# Changing a nanobody against a thioredoxin-like protein

The target was a thioredoxin-like fold domain-containing protein from Betaproteobacteria.

Target sequence: MALDASVMRAQAKPMVVLYSQAECSWCEEARHYLVPMSTAPASRDHALFRQVNIDSEVTLTDFGGVRTTHRAFARARKVRLTPTVVLYDADGKQLGEAIVGMRLPDFYGQYIINAIEAARSTLKPH

Starting nanobody, numbered sequentially: EVQLLESGGGLVQAGDSLRLSCAASGRTSSINSIGWFRQAPGKEREFVAAIILIGGRTYYADSVKGRFTISRDNAKNTVYLQMNSLKPEDTAIYYCAASFGLLSDEEPIEEDFAYWGQGTQVTVSS

All structures and effects described here were predicted by computation rather than measured.

## I54V, S104D and E107S

The first variant combined I54V in CDR2 with S104D and E107S in CDR3. Binder I54 had no steady contact, S104 grazed target Q21, I54 and R80, and E107 hydrogen-bonded through its backbone to target R80. The predicted fit was likely worse than that of the starting design, which was retained.

The new residues kept the same contacts, but binder N32 stopped resting on target W26. No single change could be blamed.

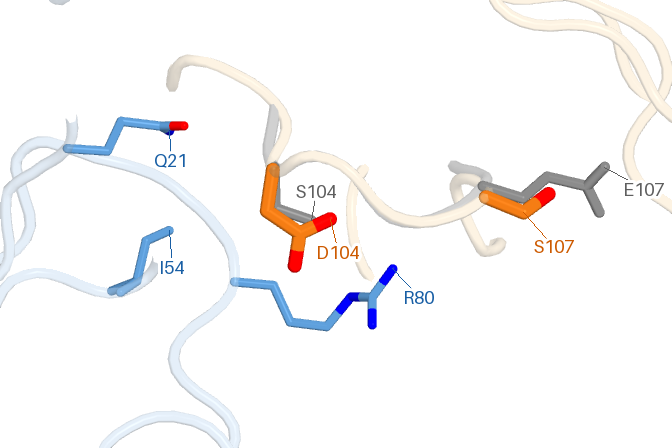
S104D and E107S near target Q21, I54 and R80, with old side chains gray, new ones orange and target residues blue. Here and below, any dashes link polar atoms that lie close in one sampled model; a bond that most other predictions lack is treated as absent in the text.

## E106D

Binder E106, in CDR3, formed salt bridges with target R75 and R80. Shortening it to aspartate probably brought a gain in predicted affinity, and E106D was carried forward.

D106 bridged only R75 in this model, so added contacts did not explain the gain. A shorter acid may lose less freedom on pairing.

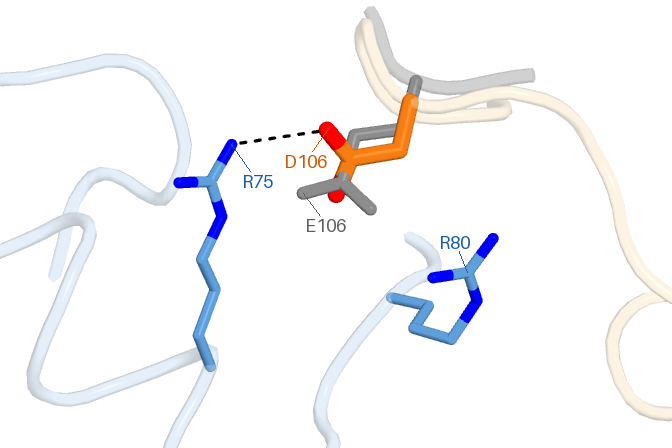
E106D beside target R75 and R80.

## S30Y, S104D and D112W

Binder S30, in CDR1, brushed target W26 and R103, while S104 grazed target Q21, I54 and R80. D112, in CDR3, lay against target R80 and L81 and paired with the arginine's charge. According to the model, these changes likely diminished binding greatly, and they were dropped.

The variant could not be placed reliably on the target. Losing the D112 salt bridge was one plausible cause, and added aromatic bulk another.

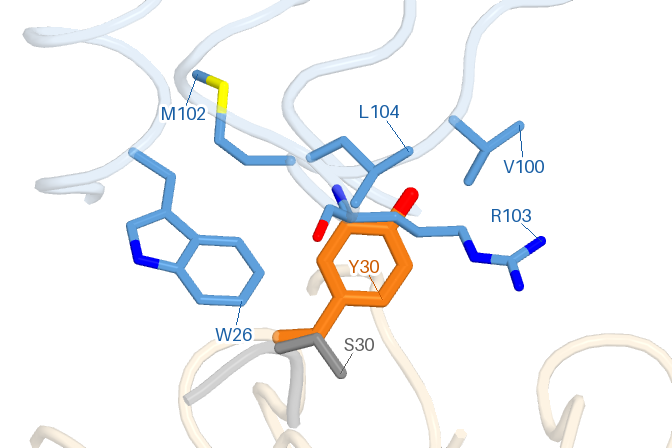
S30Y laid onto the earlier pose, with target W26, V100, M102, R103 and L104.

## I109L

Binder I109, in CDR3, leaned on target R80. With leucine there, predicted engagement likely faded, so isoleucine stayed.

L109 still met R80, but binder D112 lost contact with target L81. The different branching may have nudged the loop in this design.

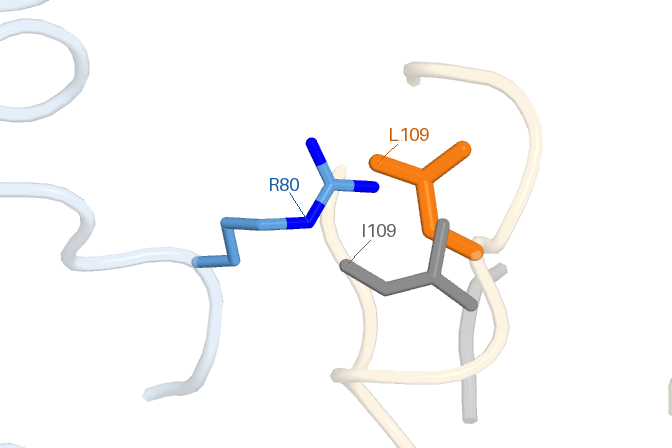
I109L beside target R80.

## I31W, G101I and D105N

Binder I31, in CDR1, skimmed target W26. In CDR3, binder G101 lightly met target L81, T82 and G101, and D105 formed a salt bridge with target R71. The variant's computed fit was likely far worse than that of the best design so far, and it was discarded.

No dependable pose emerged. Crowding by the larger residues or loss of the acid's charge could each have contributed.

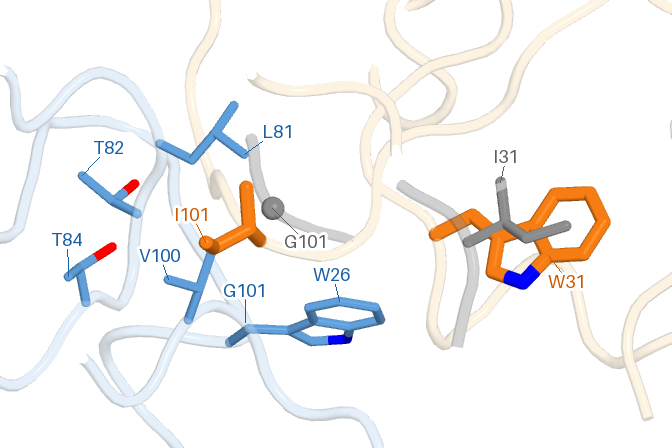
G101I and I31W laid onto the earlier pose, with target W26, L81, T82, T84, V100 and G101.

## F100L, L102T and S104A

In CDR3, binder F100 rested on target R103. L102 packed against target Q21 and C24, with backbone hydrogen bonds to Q21 and T82, while S104 only grazed target Q21, I54 and R80. The prediction was probably a large gain in affinity, and all three changes were kept.

T102 retained the backbone bonds and C24 contact, and its hydroxyl bonded to the backbone of target T82. A104 gained a backbone-to-backbone hydrogen bond with target R80. L100 made only glancing contacts, and binder D112 left target L81. Smaller side chains may have let the loop settle closer, although no change was tested alone.

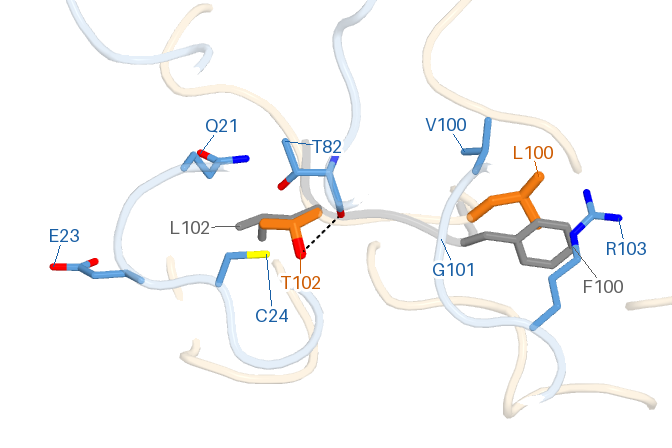
L102T and F100L among target Q21, E23, C24, T82, V100, G101 and R103.

## S29R, T102S and D112Y

Binder S29, in CDR1, brushed target W26, M102 and R103. T102 held target Q21, C24 and T82, and D112 paired with target R80. The model suggested that these changes likely weakened binding sharply, and none was kept.

Without a trustworthy pose, the cause remained open. The variant removed an acid and added a positive charge near an arginine-rich surface, and it also lost threonine's methyl group.

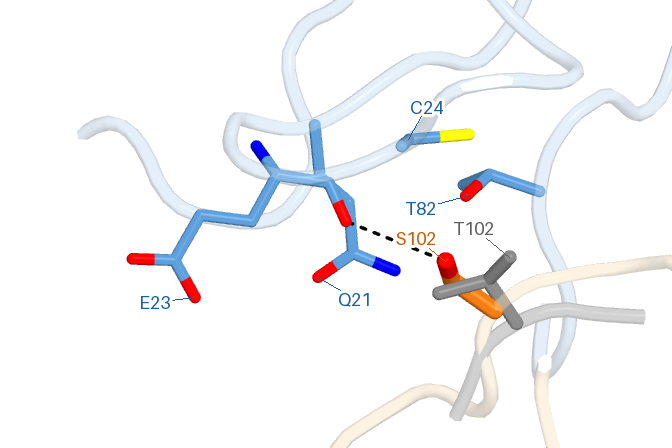
T102S near target Q21, E23, C24 and T82.

## A104T

Binder A104 shared a backbone hydrogen bond with target R80. The A104T variant's modelled engagement likely fell steeply, so alanine remained.

T104 kept that bond and added packing against R80. However, binder T102 lost target C24, and D106 lost a salt bridge to R80 that it made in the best design so far. The branched side chain apparently gained a contact at its neighbors' expense.

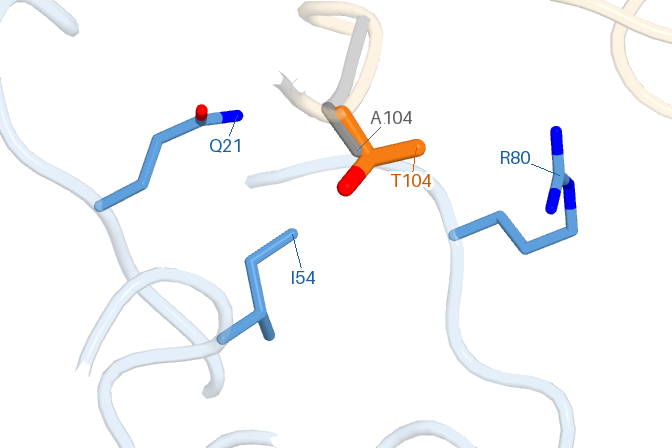
A104T near target Q21, I54 and R80.

## R27S, I54L and I109S

Binder R27, in CDR1, lightly touched target L104, binder I54 now grazed target S25 and W26, and I109 leaned on target R80. The predicted fit was likely poorer than that of the best design so far, which stood.

L54 packed against target S25, and binder N32 gained a hydrogen bond to target W26. S27 had no lasting contact, however, and S109 scarcely reached R80. These losses may have outweighed the gains.

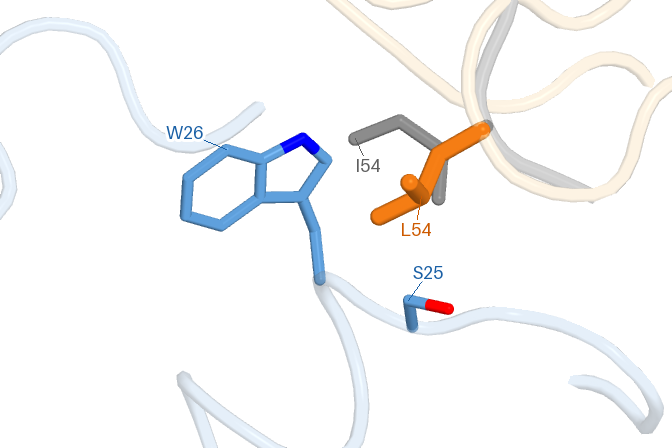
I54L beside target S25 and W26.

## A104F

Phenylalanine next replaced binder A104, the backbone partner of target R80. This probably meant a large loss in predicted affinity, and it was rejected.

The pose shifted, leaving F104 without a steady contact. Binder D105 and D106 lost their respective salt bridges to target R71 and R80, and binder S30 left target R103. Together with A104T, this suggested little room at position 104.

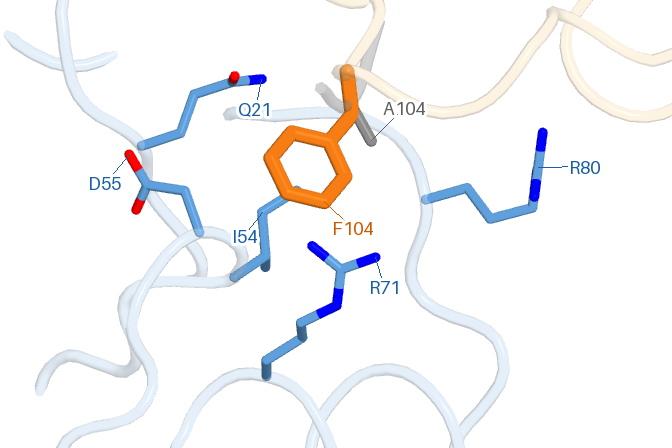
A104F with target Q21, I54, D55, R71 and R80.

## N32Q

Binder N32, in CDR1, rested on target W26. By the model's account, N32Q likely enhanced binding, and it was carried forward.

Q32 still lay against W26, and binder D112 regained target L81. The extra methylene may have let the amide meet the indole ring while CDR3 sat more comfortably.

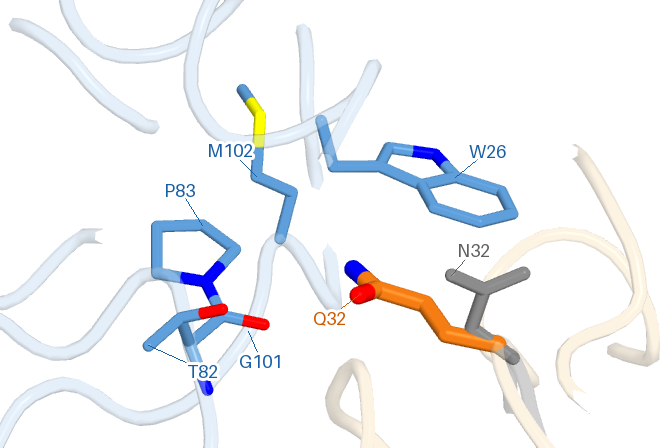
N32Q with target W26, T82, P83, G101 and M102.

## I109L alongside Q32

Binder I109, still against target R80, was changed to leucine in the updated design. Predicted engagement likely remained steady, and isoleucine was retained.

L109 again packed against R80, this time without costing binder D112 its contact with target L81. The effect of this swap seemed to depend on the surrounding sequence.

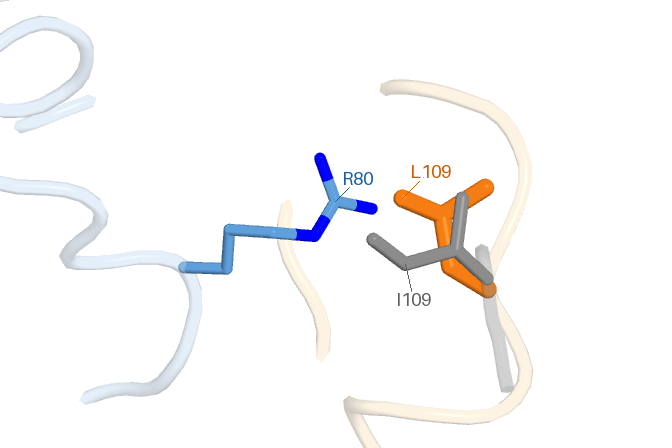
I109L next to target R80.

## I54S

Binder I54 by now lay against target W26. The computed fit of I54S was likely equal to that of the best design so far, and the change was not adopted.

S54 hydrogen-bonded to target S25 instead. A polar contact apparently replaced a nonpolar one of similar worth.

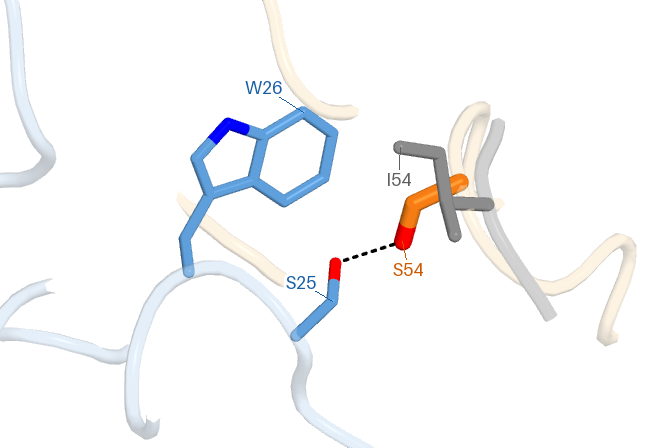
I54S beside target S25 and W26.

## D112G

Binder D112 formed a salt bridge with target R80 and touched L81. Changing it to glycine probably caused a large loss in modelled affinity, so aspartate stayed.

G112 only skimmed target L81 and V100, and the pose moved. Binder S30 exchanged target R103 for a backbone hydrogen bond to W26, while L100 and T102 gained packing on target W26 and Q21, respectively. These contacts seemingly could not offset the missing charge pair or a looser loop.

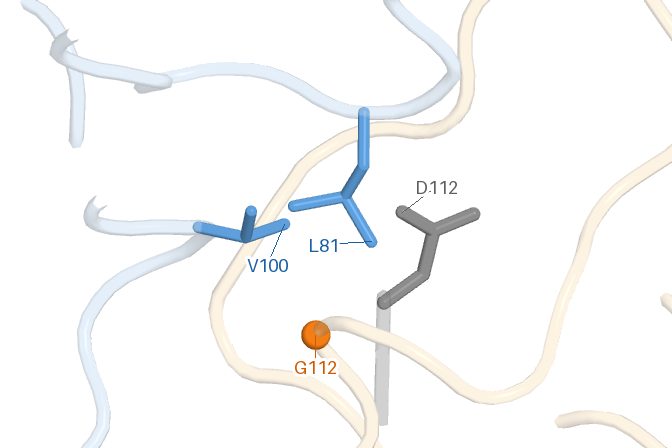
D112G near target L81 and V100, with the old binder laid onto the new pose.

## S99V

Binder S99, in CDR3, made only slight contact with target L81. The model indicated that S99V likely reduced binding greatly, and serine was kept.

V99 packed against L81, while binder D112 lost that contact and binder S30 gained a hydrogen bond to the backbone of target R103. Valine may have crowded D112, but the contacts did not explain so large a loss.

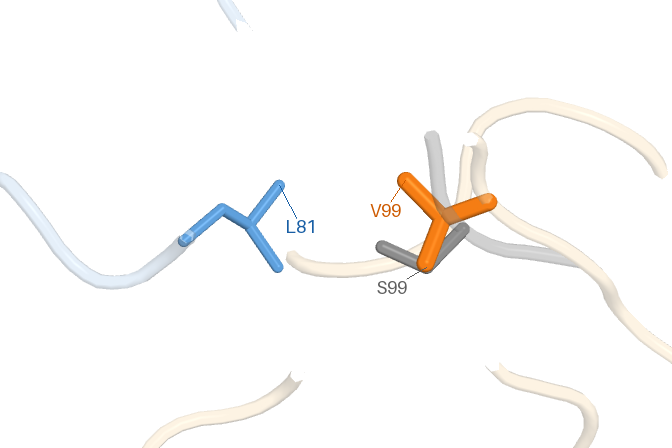
S99V beside target L81.

## The resulting design

The best design overall carried N32Q, F100L, L102T, S104A and E106D, and was predicted to bind far better than the start, with a confidently modelled interface.

Final sequence: EVQLLESGGGLVQAGDSLRLSCAASGRTSSIQSIGWFRQAPGKEREFVAAIILIGGRTYYADSVKGRFTISRDNAKNTVYLQMNSLKPEDTAIYYCAASLGTLADDEPIEEDFAYWGQGTQVTVSS

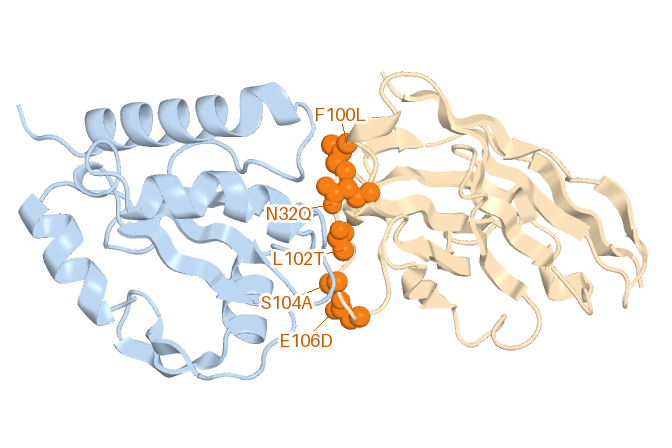
The final complex, with the target pale blue, the binder pale orange and side chains differing from the start as orange spheres.

## What this target wants from a binder

The predictions favored an acidic CDR3 facing the target's arginines: binder D105 with R71, D106 with R75 and R80, and D112 with R80. They also favored a compact loop whose backbone could bond to target Q21, T82 and R80, with binder L100, T102 and A104 supported as a set.

Around that core, binder Q32 suited target W26, and binder I109 supplied aliphatic packing against target R80. Binder position 54 accepted either isoleucine or serine.

The predictions argued against threonine or phenylalanine at binder position 104, valine at 99, and removal of the acid at 112. An added contact was a poor trade when it displaced those the loop already made.